Substitutions in an antibody Fv against a bacterial DUF3806 domain-containing protein

Target sequence: MKAQVTFETDFFQPVAGEEEKTNPGRFGQALAEWLQTQLRKRGVEVEGIIPEDFGWVVMVSRRPFMLWLGCGNTDGSTTEWSIFPVAEPSLLQRLFKPQTIRPAVDALWEHVKAIVPSIPLVRGITWE

Starting Fv, numbered sequentially along each chain: VH: QVQLVQSGAEVKKPGASVKVSCKASGYTFTDYWMNWVRQAPGQGLEWIGVINPEEDEFWLDQKFKDRVTITVDKSTSTAYMELSSLRSEDTAVYYCARKRQRRSPFDYWGQGTLVTVSS VL: EIVLTQSPATLSLSPGERATLSCRASESLSRPIGKFLNWFQQKPGQPPKLLIHAASSLHSGVPSRFSGSGSGTDFTLTISSLEPEDFAVYFCQQNLKYPPTFGGGTKVEIK

A model of the two together, with the target as the first chain:
């Protein structure tokens, strides 16, 4: 799955101390927290948010496979953001069928498509 | 200064098991993920698995799922990898390698442990 | 899993020459937030050493003669002027999706 969305907004600001968990110029905590809240309002279970070198992960599920949203800013920008979904094998090394991954990723992405336009001050939404 | 010191070389017969240790120092052990990667003689690198010591969360490559156990001992800052049902093609140098986050690069590696499987 | 194909397998060059090493991925490693491709150097009897992360970011202590570039599925490691200590094997590695995977390597050897 290679879906992604890029958009601009001034709504999400760097959080104090965030760059120490990611890297200098790599933000996304406010966006991840917002996504977690909006997904939960839509009935999607979200385990939490996790920092990464590129930004932040919204961890949706660890079973039967890992399903998450990556999110962050582009090139140090505090106004340009992107979100992309990822699915990958879980900690349980059971055989799972690839056909179960695609419907789950698509369902998650439909939620993202519904909530991204509702971001305050959002503009320039580009879906891929 | 960050150091990853691995246990010494092992010679094993087919069907046996081997447990390789990797003792970490110079950083907070639970702040970093620990990976295991192997390299057969003259070959490329093959990822085996990773463990997050903070949450005891791990992933294993499907190729090893039934034969590998990855564990940590937080009190000694030591990671372990046990490979069972050894075969001759398991002859390789086994490395531990740390990373800061789930998607970070492998920034420090142990010196390697040669495991030789011969009949 | 994501397959990485490196070329050439061997690059025979003299000190002072430019080395250009290629890594091709079976799917895009680029996202707007970053590029998920790393480069490692390995000398005989030693573990791999991180050179470049995020396609183009030099790891701490790596000389500026090393550079990385590329996007999508095509990535390049360049050594602008080879030093004697640069003759080694170089691996690319992706960290977008588990399992992380490595290329087969490019050996840079003295001509």
């Amino acid at each position: 799955m290679k879906a992604q969305v890029t958009f601009e907004t001034d709504f999400f600001q760097p959080v104090a101390g965030e760059e120490e968990k990611t890297n200098p110029g790599r933000f996304g905590q406010a966006l991840a927290e917002w996504l977690q809240t909006q997904l939960r309002k839509r009935g999607v279970e979200v385990e939490g948010i996790i920092p990464e070198d590129f930004g932040w992960v919204v961890m949706v599920s660890r079973r039967p496979f890992m399903l998450w949203l990556g999110c962050g800013n582009t090139d140090g920008s505090t106004t340009e953001w992107s979100i992309f979904p990822v699915a990958e094998p879980s900690l349980l090394q059971r055989l799972f069928k690839p056909q179960t991954i695609r419907p789950a990723v698509d369902a998650l992405w439909e939620h993202v498509k519904a909530i991204v336009p509702s971001i305050p001050l959002v503009r320039g939404i580009t879906w891929e | 200064q960050v150091q990853l010191v691995q246990s010494g070389a092992e010679v094993k017969k087919p069907g046996a098991s081997v447990k390789v240790s990797c003792k970490a120092s110079g950083y907070t052990f639970t702040d970093y993920w620990m990976n295991w990667v192997r390299q057969a003689p003259g070959q490329g690198l093959e990822w085996i698995g990773v463990i997050n010591p903070e949450e005891d969360e791990f992933w294993l490559d499907q190729k090893f799922k039934d034969r590998v156990t990855i564990t940590v001992d937080k009190s000694t800052s030591t990671a372990y990898m046990e490979l069972s049902s050894l075969r001759s093609e398991d002859t390789a140098v086994y490395y531990c390698a740390r990373k800061r986050q789930r998607r970070s690069p492998f920034d420090y590696w142990g010196q390697g442990t040669l495991v030789t499987v011969s009949s | 899993e994501i397959v990485l194909t490196q070329s050439p397998a061997t690059l025979s060059l003299s000190p002072g020459e430019r080395a250009t090493l290629s890594c091709r991925a079976s799917e895009s490693l680029s996202r707007p937030i970053g590029k998920f491709l790393n480069w490692f150097q390995q000398k005989p009897g030693q573990p791999p050493k991180l050179l470049i992360h995020a396609a183009s970011s030099l790891h701490s202590g790596v000389p500026s003669r090393f550079s990385g570039s590329g996007s999508g599925t095509d990535f390049t490691l360049t050594i602008s002027s080879l030093e004697p200590e640069d003759f080694a094997v170089y691996f690319c590695q992706q960290n977008l999706k588990y399992p992380p995977t490595f290329g087969g390597g490019t050996k840079v050897e003295i001509k």

All structures and binding outcomes here are model predictions, not experimental findings.

Problem: Would VH S104D with VL Y98R be a step backward from the starting design?

Solution: Yes, predicted binding worsens greatly. In CDR-H3, VH S104 hydrogen bonds to target D53, and in CDR-L3, VL Y98 lies against target E88 and makes a backbone hydrogen bond to it. The mutant cannot be placed reliably, so its contacts are unknown. An aspartate beside target D53 could be repelled, but either substitution may be responsible.

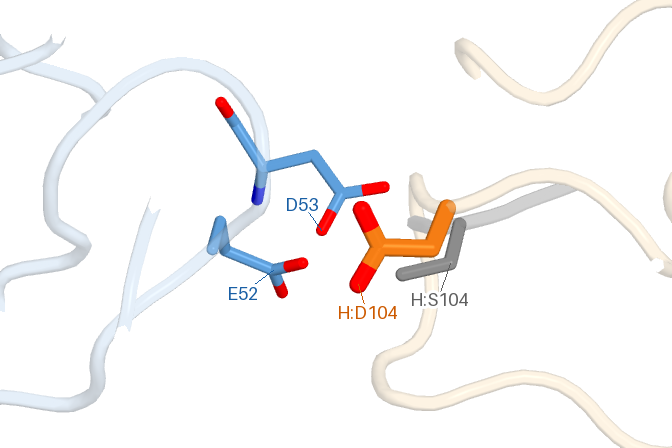
VH S104D near target E52 and D53, laid onto the earlier pose, with the old side chain gray, the new one orange and target residues blue. Each close-up shows one of several predicted models, with close polar atoms joined by dashes; some don't hold up in repeat predictions, and the text doesn't count them.

Problem: Should the mutant with VH E57D, VH R100S and VL Y98V bind worse than the running best?

Solution: Yes, it is predicted to be far worse. VH E57 in CDR-H2 forms a salt bridge with target R62. VH R100 in CDR-H3 pairs with target D53 and hydrogen bonds to target N23 and the backbone of E20, K21 and T22. Serine lacks the reach and charge for that role, a plausible cause, but no dependable pose emerges and the substitutions cannot be separated.

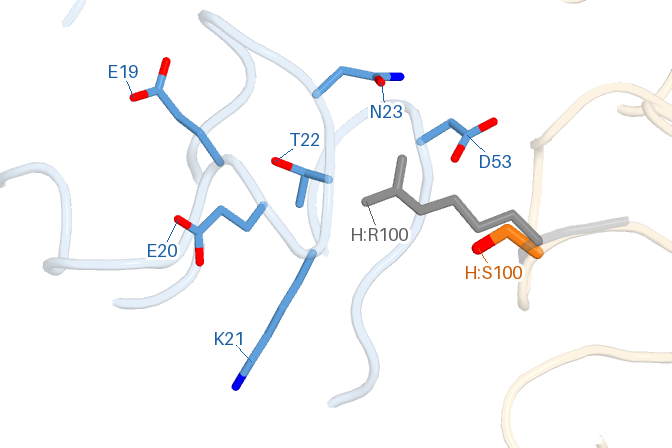
VH R100S laid onto the earlier pose, near target E20, K21, T22, N23 and D53.

Problem: True or false: VL P32H binds less tightly than the running best.

Solution: False; it is predicted to bind much more tightly, and becomes the running best. Proline at this CDR-L1 position rests on target Q4 and S82. Histidine adds a backbone hydrogen bond to target Q4 and hydrogen bonds to target T6 and E128, while nearby VL I33 and F36 gain packing. Unlike proline, histidine can donate hydrogen bonds, which probably helps on this polar surface.

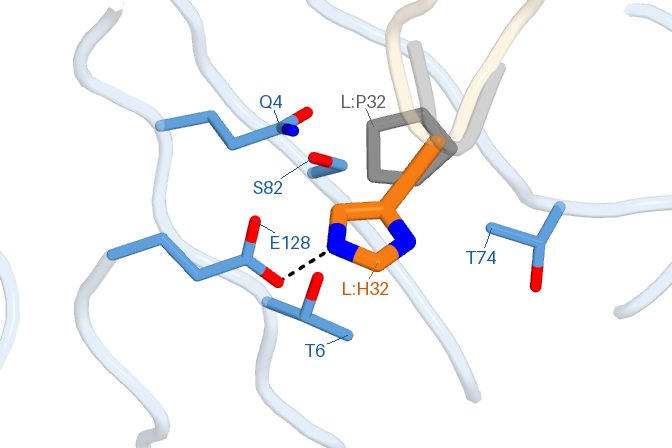
VL P32H with target Q4, T6, S82 and E128.

Problem: Does binding get worse or better with VL Y98I?

Solution: Much worse, the model predicts. Tyrosine packs against target E88 and L91, whereas isoleucine only grazes E88 and loses the backbone hydrogen bond. VH W59, VL F36 and VL K97 also lose packing. Since isoleucine has the same backbone groups, the cost may come from how the loop settles in this particular design.

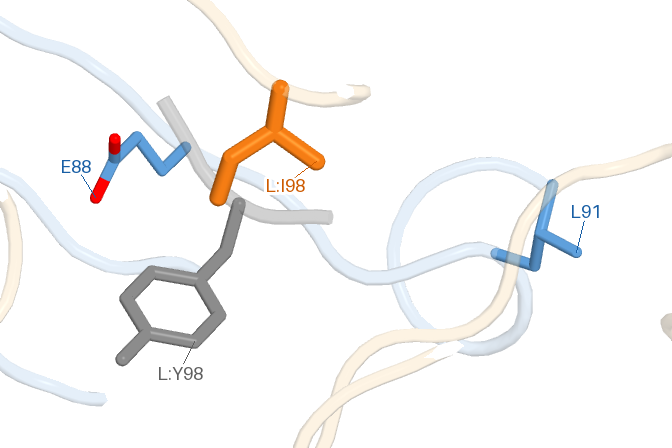
VL Y98I with target E88 and L91.

Problem: Would VL I33F set this binder back?

Solution: Yes, a long way in predicted binding. Both side chains cover target F54, C71, G72, S82 and F84, but with phenylalanine this CDR-L1 residue loses its backbone hydrogen bond to target R26, and VL H32 rearranges. The larger ring probably displaces the loop without reaching any new partner.

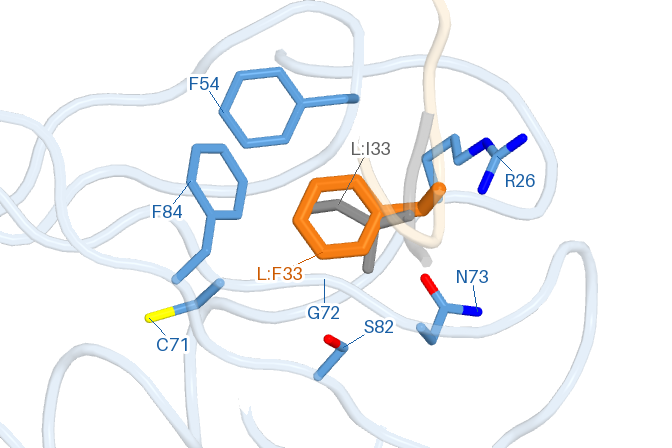
VL I33F with target R26, F54, C71, G72, S82 and F84.

Problem: Should we expect worse binding from VH P53T, Q101R and R102L together?

Solution: No, this mutant should bind better, by prediction, and all three substitutions are carried forward. In CDR-H3, VH R101 keeps glutamine's hydrogen bond to the target K21 backbone and extends its packing from target E52 to P51. VH L102 only brushes target E52, but removes a positive charge that sat near target R62. Either could help, and VH 53, without lasting target contact, might act indirectly.

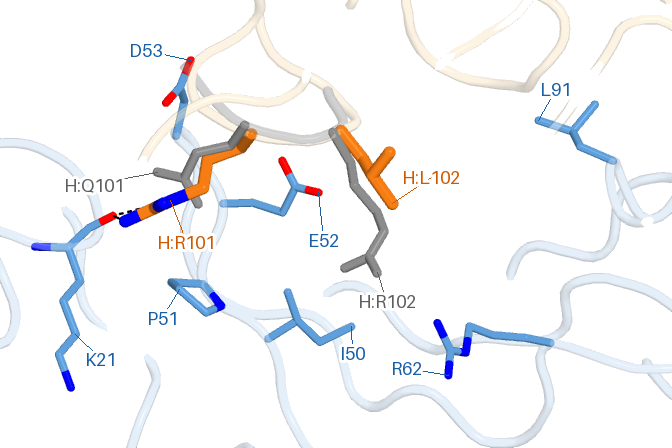
VH Q101R and R102L with target K21, P51, E52 and R62.

Problem: True or false: combining VH E57G, VH R101Y and VL H32R weakens binding.

Solution: False; predicted binding is roughly equal, and the running best stays. Glycine gives up the salt bridge to target R62, while tyrosine keeps the hydrogen bond to the target K21 backbone. VL R32 leaves target T6 and E128 for salt bridges with target D75 and E80. Gains and losses may cancel.

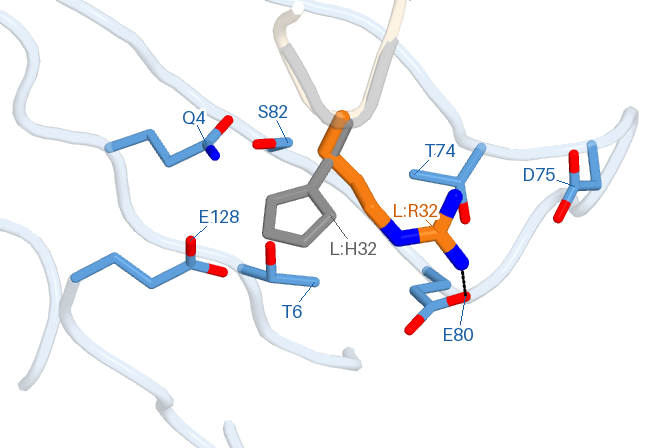
VL H32R with target Q4, T6, D75, E80 and E128.

Problem: Is binding worse or better with VH R100W, VL H32P and VL Y98I?

Solution: Far worse, according to the prediction. Tryptophan still hydrogen bonds to the target K21 and T22 backbone, but loses the bonds to target E20 and N23 and the salt bridge to D53. Proline gives up histidine's hydrogen bonds, while VL I98 keeps its backbone bond to target E88. Losing arginine's charge is a likely contributor, though it is not tested alone.

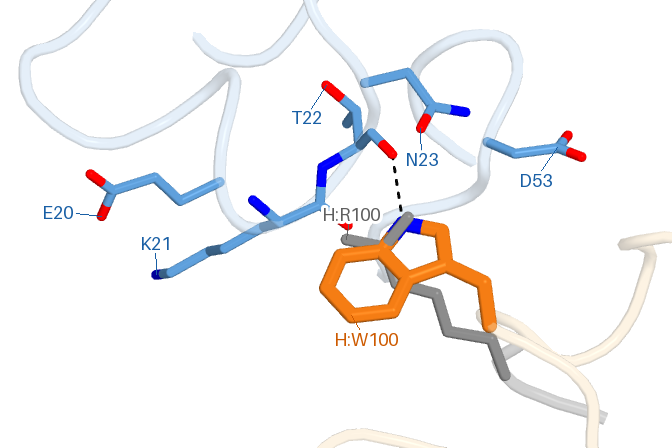
VH R100W with target E20, K21, T22, N23 and D53.

Problem: Would VH W33F with VL G34A be a step backward?

Solution: No, a predicted step forward, and both substitutions join the running best. VH 33, in CDR-H1, has no stable target contact either way. In CDR-L1, alanine sets a methyl group against target F54, where glycine offered nothing. VL H32 trades target E128 for a hydrogen bond to E80, and VL K97 bonds to the target A87 backbone. The added nonpolar packing is a plausible benefit, but the pair shares the credit.

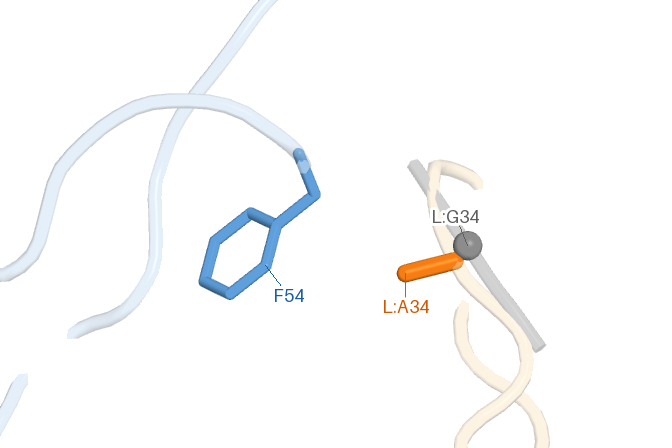
VL G34A with target F54.

Problem: Should VL I33K bind worse than the running best?

Solution: Yes, worse in the prediction. Lysine touches only target T74, abandoning isoleucine's packing on target F54, C71, G72 and F84 and the backbone bond to R26. A positive charge probably suits neither this largely nonpolar patch nor the arginine beside it.

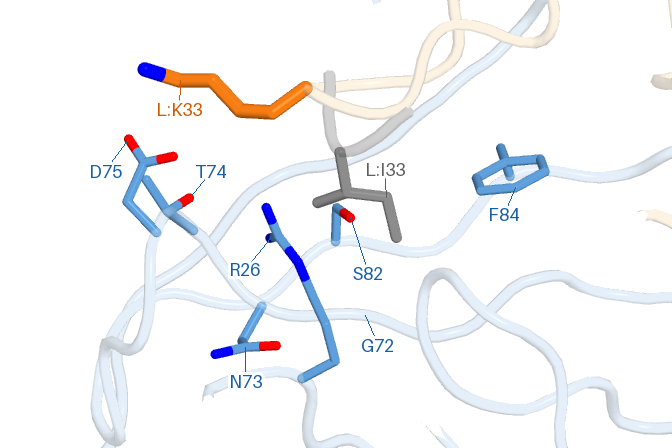
VL I33K with target R26, G72, T74 and F84.

Problem: True or false: VH R103N binds less tightly than the running best.

Solution: True, it is predicted to bind far less tightly. This CDR-H3 arginine lies on target W68, forms salt bridges with target E52 and E88, and makes a backbone hydrogen bond to E52. Asparagine keeps only the W68 contact, the pose shifts, and VL Y98 loses its bond to target E88. A short, neutral side chain apparently cannot link these acidic residues.

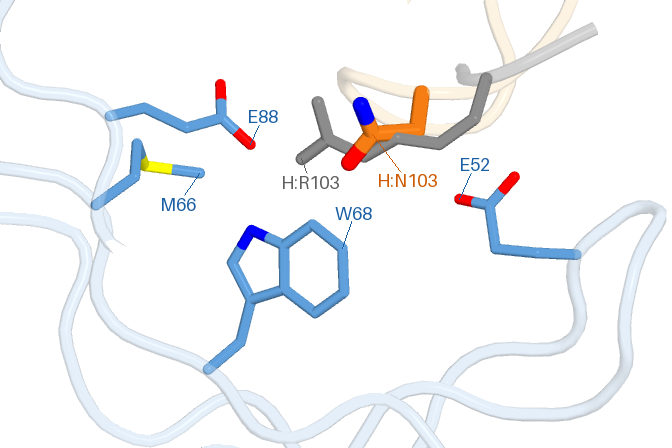
VH R103N with target E52, W68 and E88.

Problem: Does VH F58D make binding worse or better?

Solution: Most likely neither, the model suggests, so it is not kept. Phenylalanine and aspartate alike merely graze target L92, which may be why this CDR-H2 position tolerates such different chemistry.

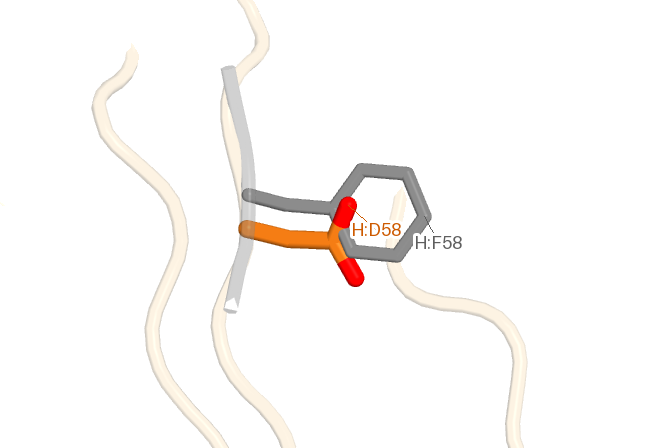
VH F58D, with no target residue close enough to draw.

Problem: Would VL S57T with VL Y98I be a step backward?

Solution: No, predicted binding stands still, and the running best is unchanged. VL 57, in CDR-L2, makes no lasting target contact. VL I98 loses the packing on target L91 but retains the backbone bond to E88, which it lost when tried alone. The cost of isoleucine therefore seems to depend on the surrounding design.

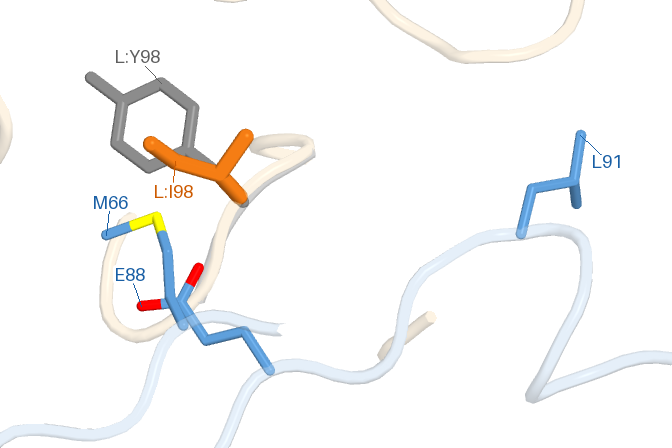
VL Y98I with target M66, E88 and L91.

Problem: Should VL S28Q with VL A34L bind worse than the running best?

Solution: Yes, far worse by prediction. In CDR-L1, glutamine touches target K2 just as serine does. Leucine reaches target F84 as well as F54, but VL I33 loses its hold on target F54 and R26. Leucine probably crowds its neighbor, although a role for glutamine cannot be excluded.

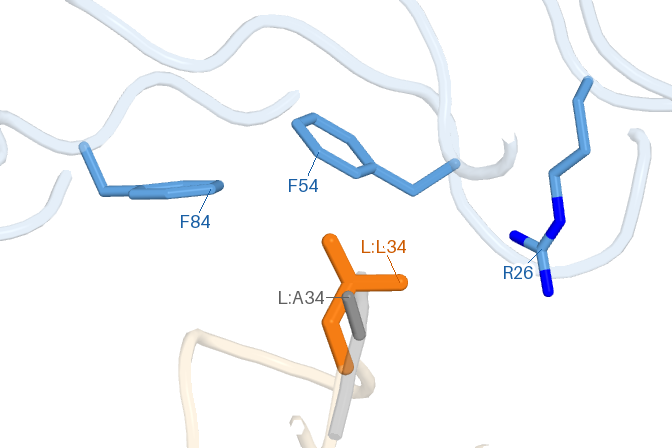
VL A34L with target R26, F54 and F84.

Problem: True or false: VH F106M loosens binding.

Solution: False; predicted binding is about equal, and phenylalanine stays. Neither residue at this CDR-H3 position contacts the target consistently. VL H32 loses its bond to target E80, apparently at little cost.

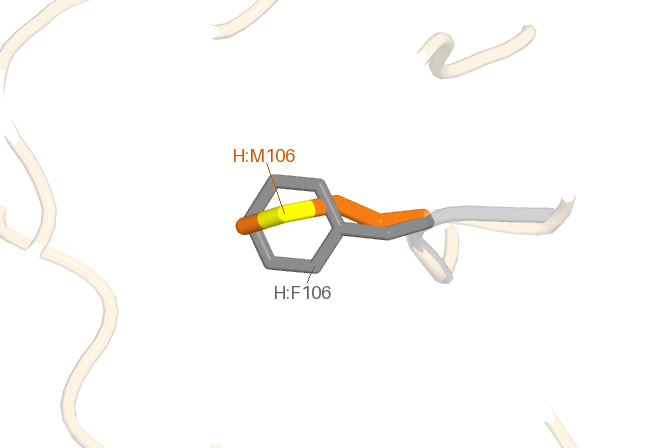
VH F106M, with no target residue close enough to draw.

Problem: Does binding get worse or better with VH F58T, VL H32P and VL Y98I?

Solution: Neither, in the prediction, so the running best stands. VH T58 loses a faint contact with target L92, and VL I98 leaves target L91 but keeps its backbone bond to E88. Proline surrenders the hydrogen bonds to target Q4 and E80, packing against Q4 and S82. Given histidine's earlier gain, the contacts do not explain this tie.

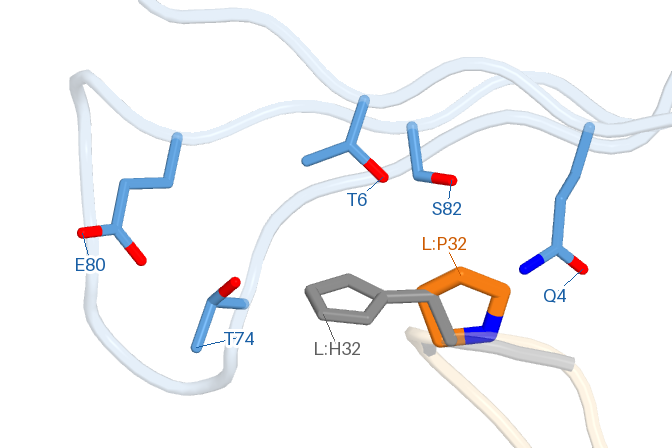
VL H32P with target Q4, T6, E80 and S82.

Problem: Would VH L102N, VL H32S and VL I33T together set the binder back?

Solution: Yes, predicted binding worsens sharply. VH N102, like leucine, only brushes target E52. VL S32 keeps the backbone bond to target Q4 and swaps E80 for a bond to S82. VL T33 hydrogen bonds to target R26 and the N73 backbone, but gives up all of isoleucine's packing. That lost nonpolar contact is the likeliest cause, though it is not isolated.

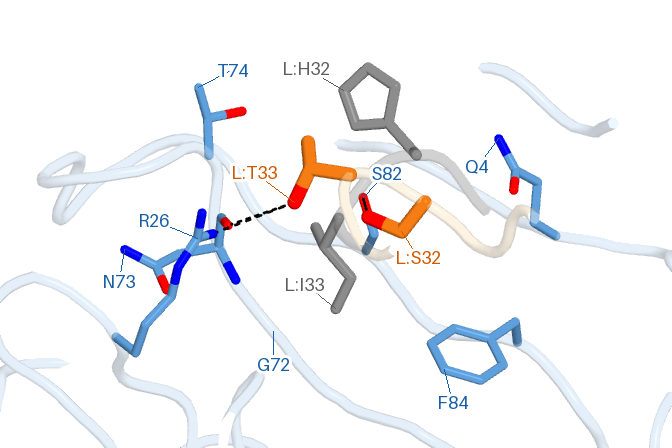
VL I33T and H32S with target Q4, R26, N73, S82 and F84.

The best design overall carries VH W33F, P53T, Q101R and R102L with VL P32H and G34A. It is predicted to bind far better than the start, with a confidently modelled interface.

Final sequence: VH: QVQLVQSGAEVKKPGASVKVSCKASGYTFTDYFMNWVRQAPGQGLEWIGVINTEEDEFWLDQKFKDRVTITVDKSTSTAYMELSSLRSEDTAVYYCARKRRLRSPFDYWGQGTLVTVSS VL: EIVLTQSPATLSLSPGERATLSCRASESLSRHIAKFLNWFQQKPGQPPKLLIHAASSLHSGVPSRFSGSGSGTDFTLTISSLEPEDFAVYFCQQNLKYPPTFGGGTKVEIK

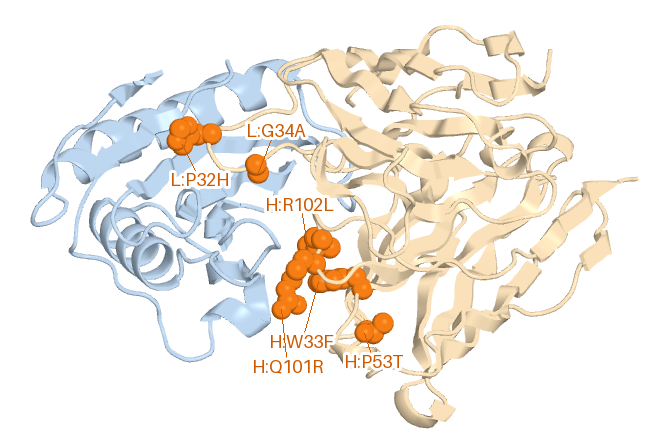
The final complex, with the target pale blue, the binder pale orange and side chains that differ from the start as orange spheres.

The predictions favor long, positive side chains facing the target's acidic residues: arginine at VH 103 for E52 and E88, and probably at VH 100 for D53 and the E20 to N23 stretch. The best design also has arginine at VH 101, serine at VH 104, and an uncharged VH 102 in place of the arginine that sat near target R62.

At target F54 and F84, they favor nonpolar side chains of the right size: isoleucine at VL 33, with its backbone bond to R26, and a small alanine at VL 34. Histidine at VL 32 and tyrosine at VL 98 are the safer choices, though their advantage varies with the design, while VH 58 and 106 tolerate the changes tried. The predictions argue against removing the arginines at VH 100 and 103, making VL 33 aromatic, charged or polar, and putting a bulky residue at VL 34.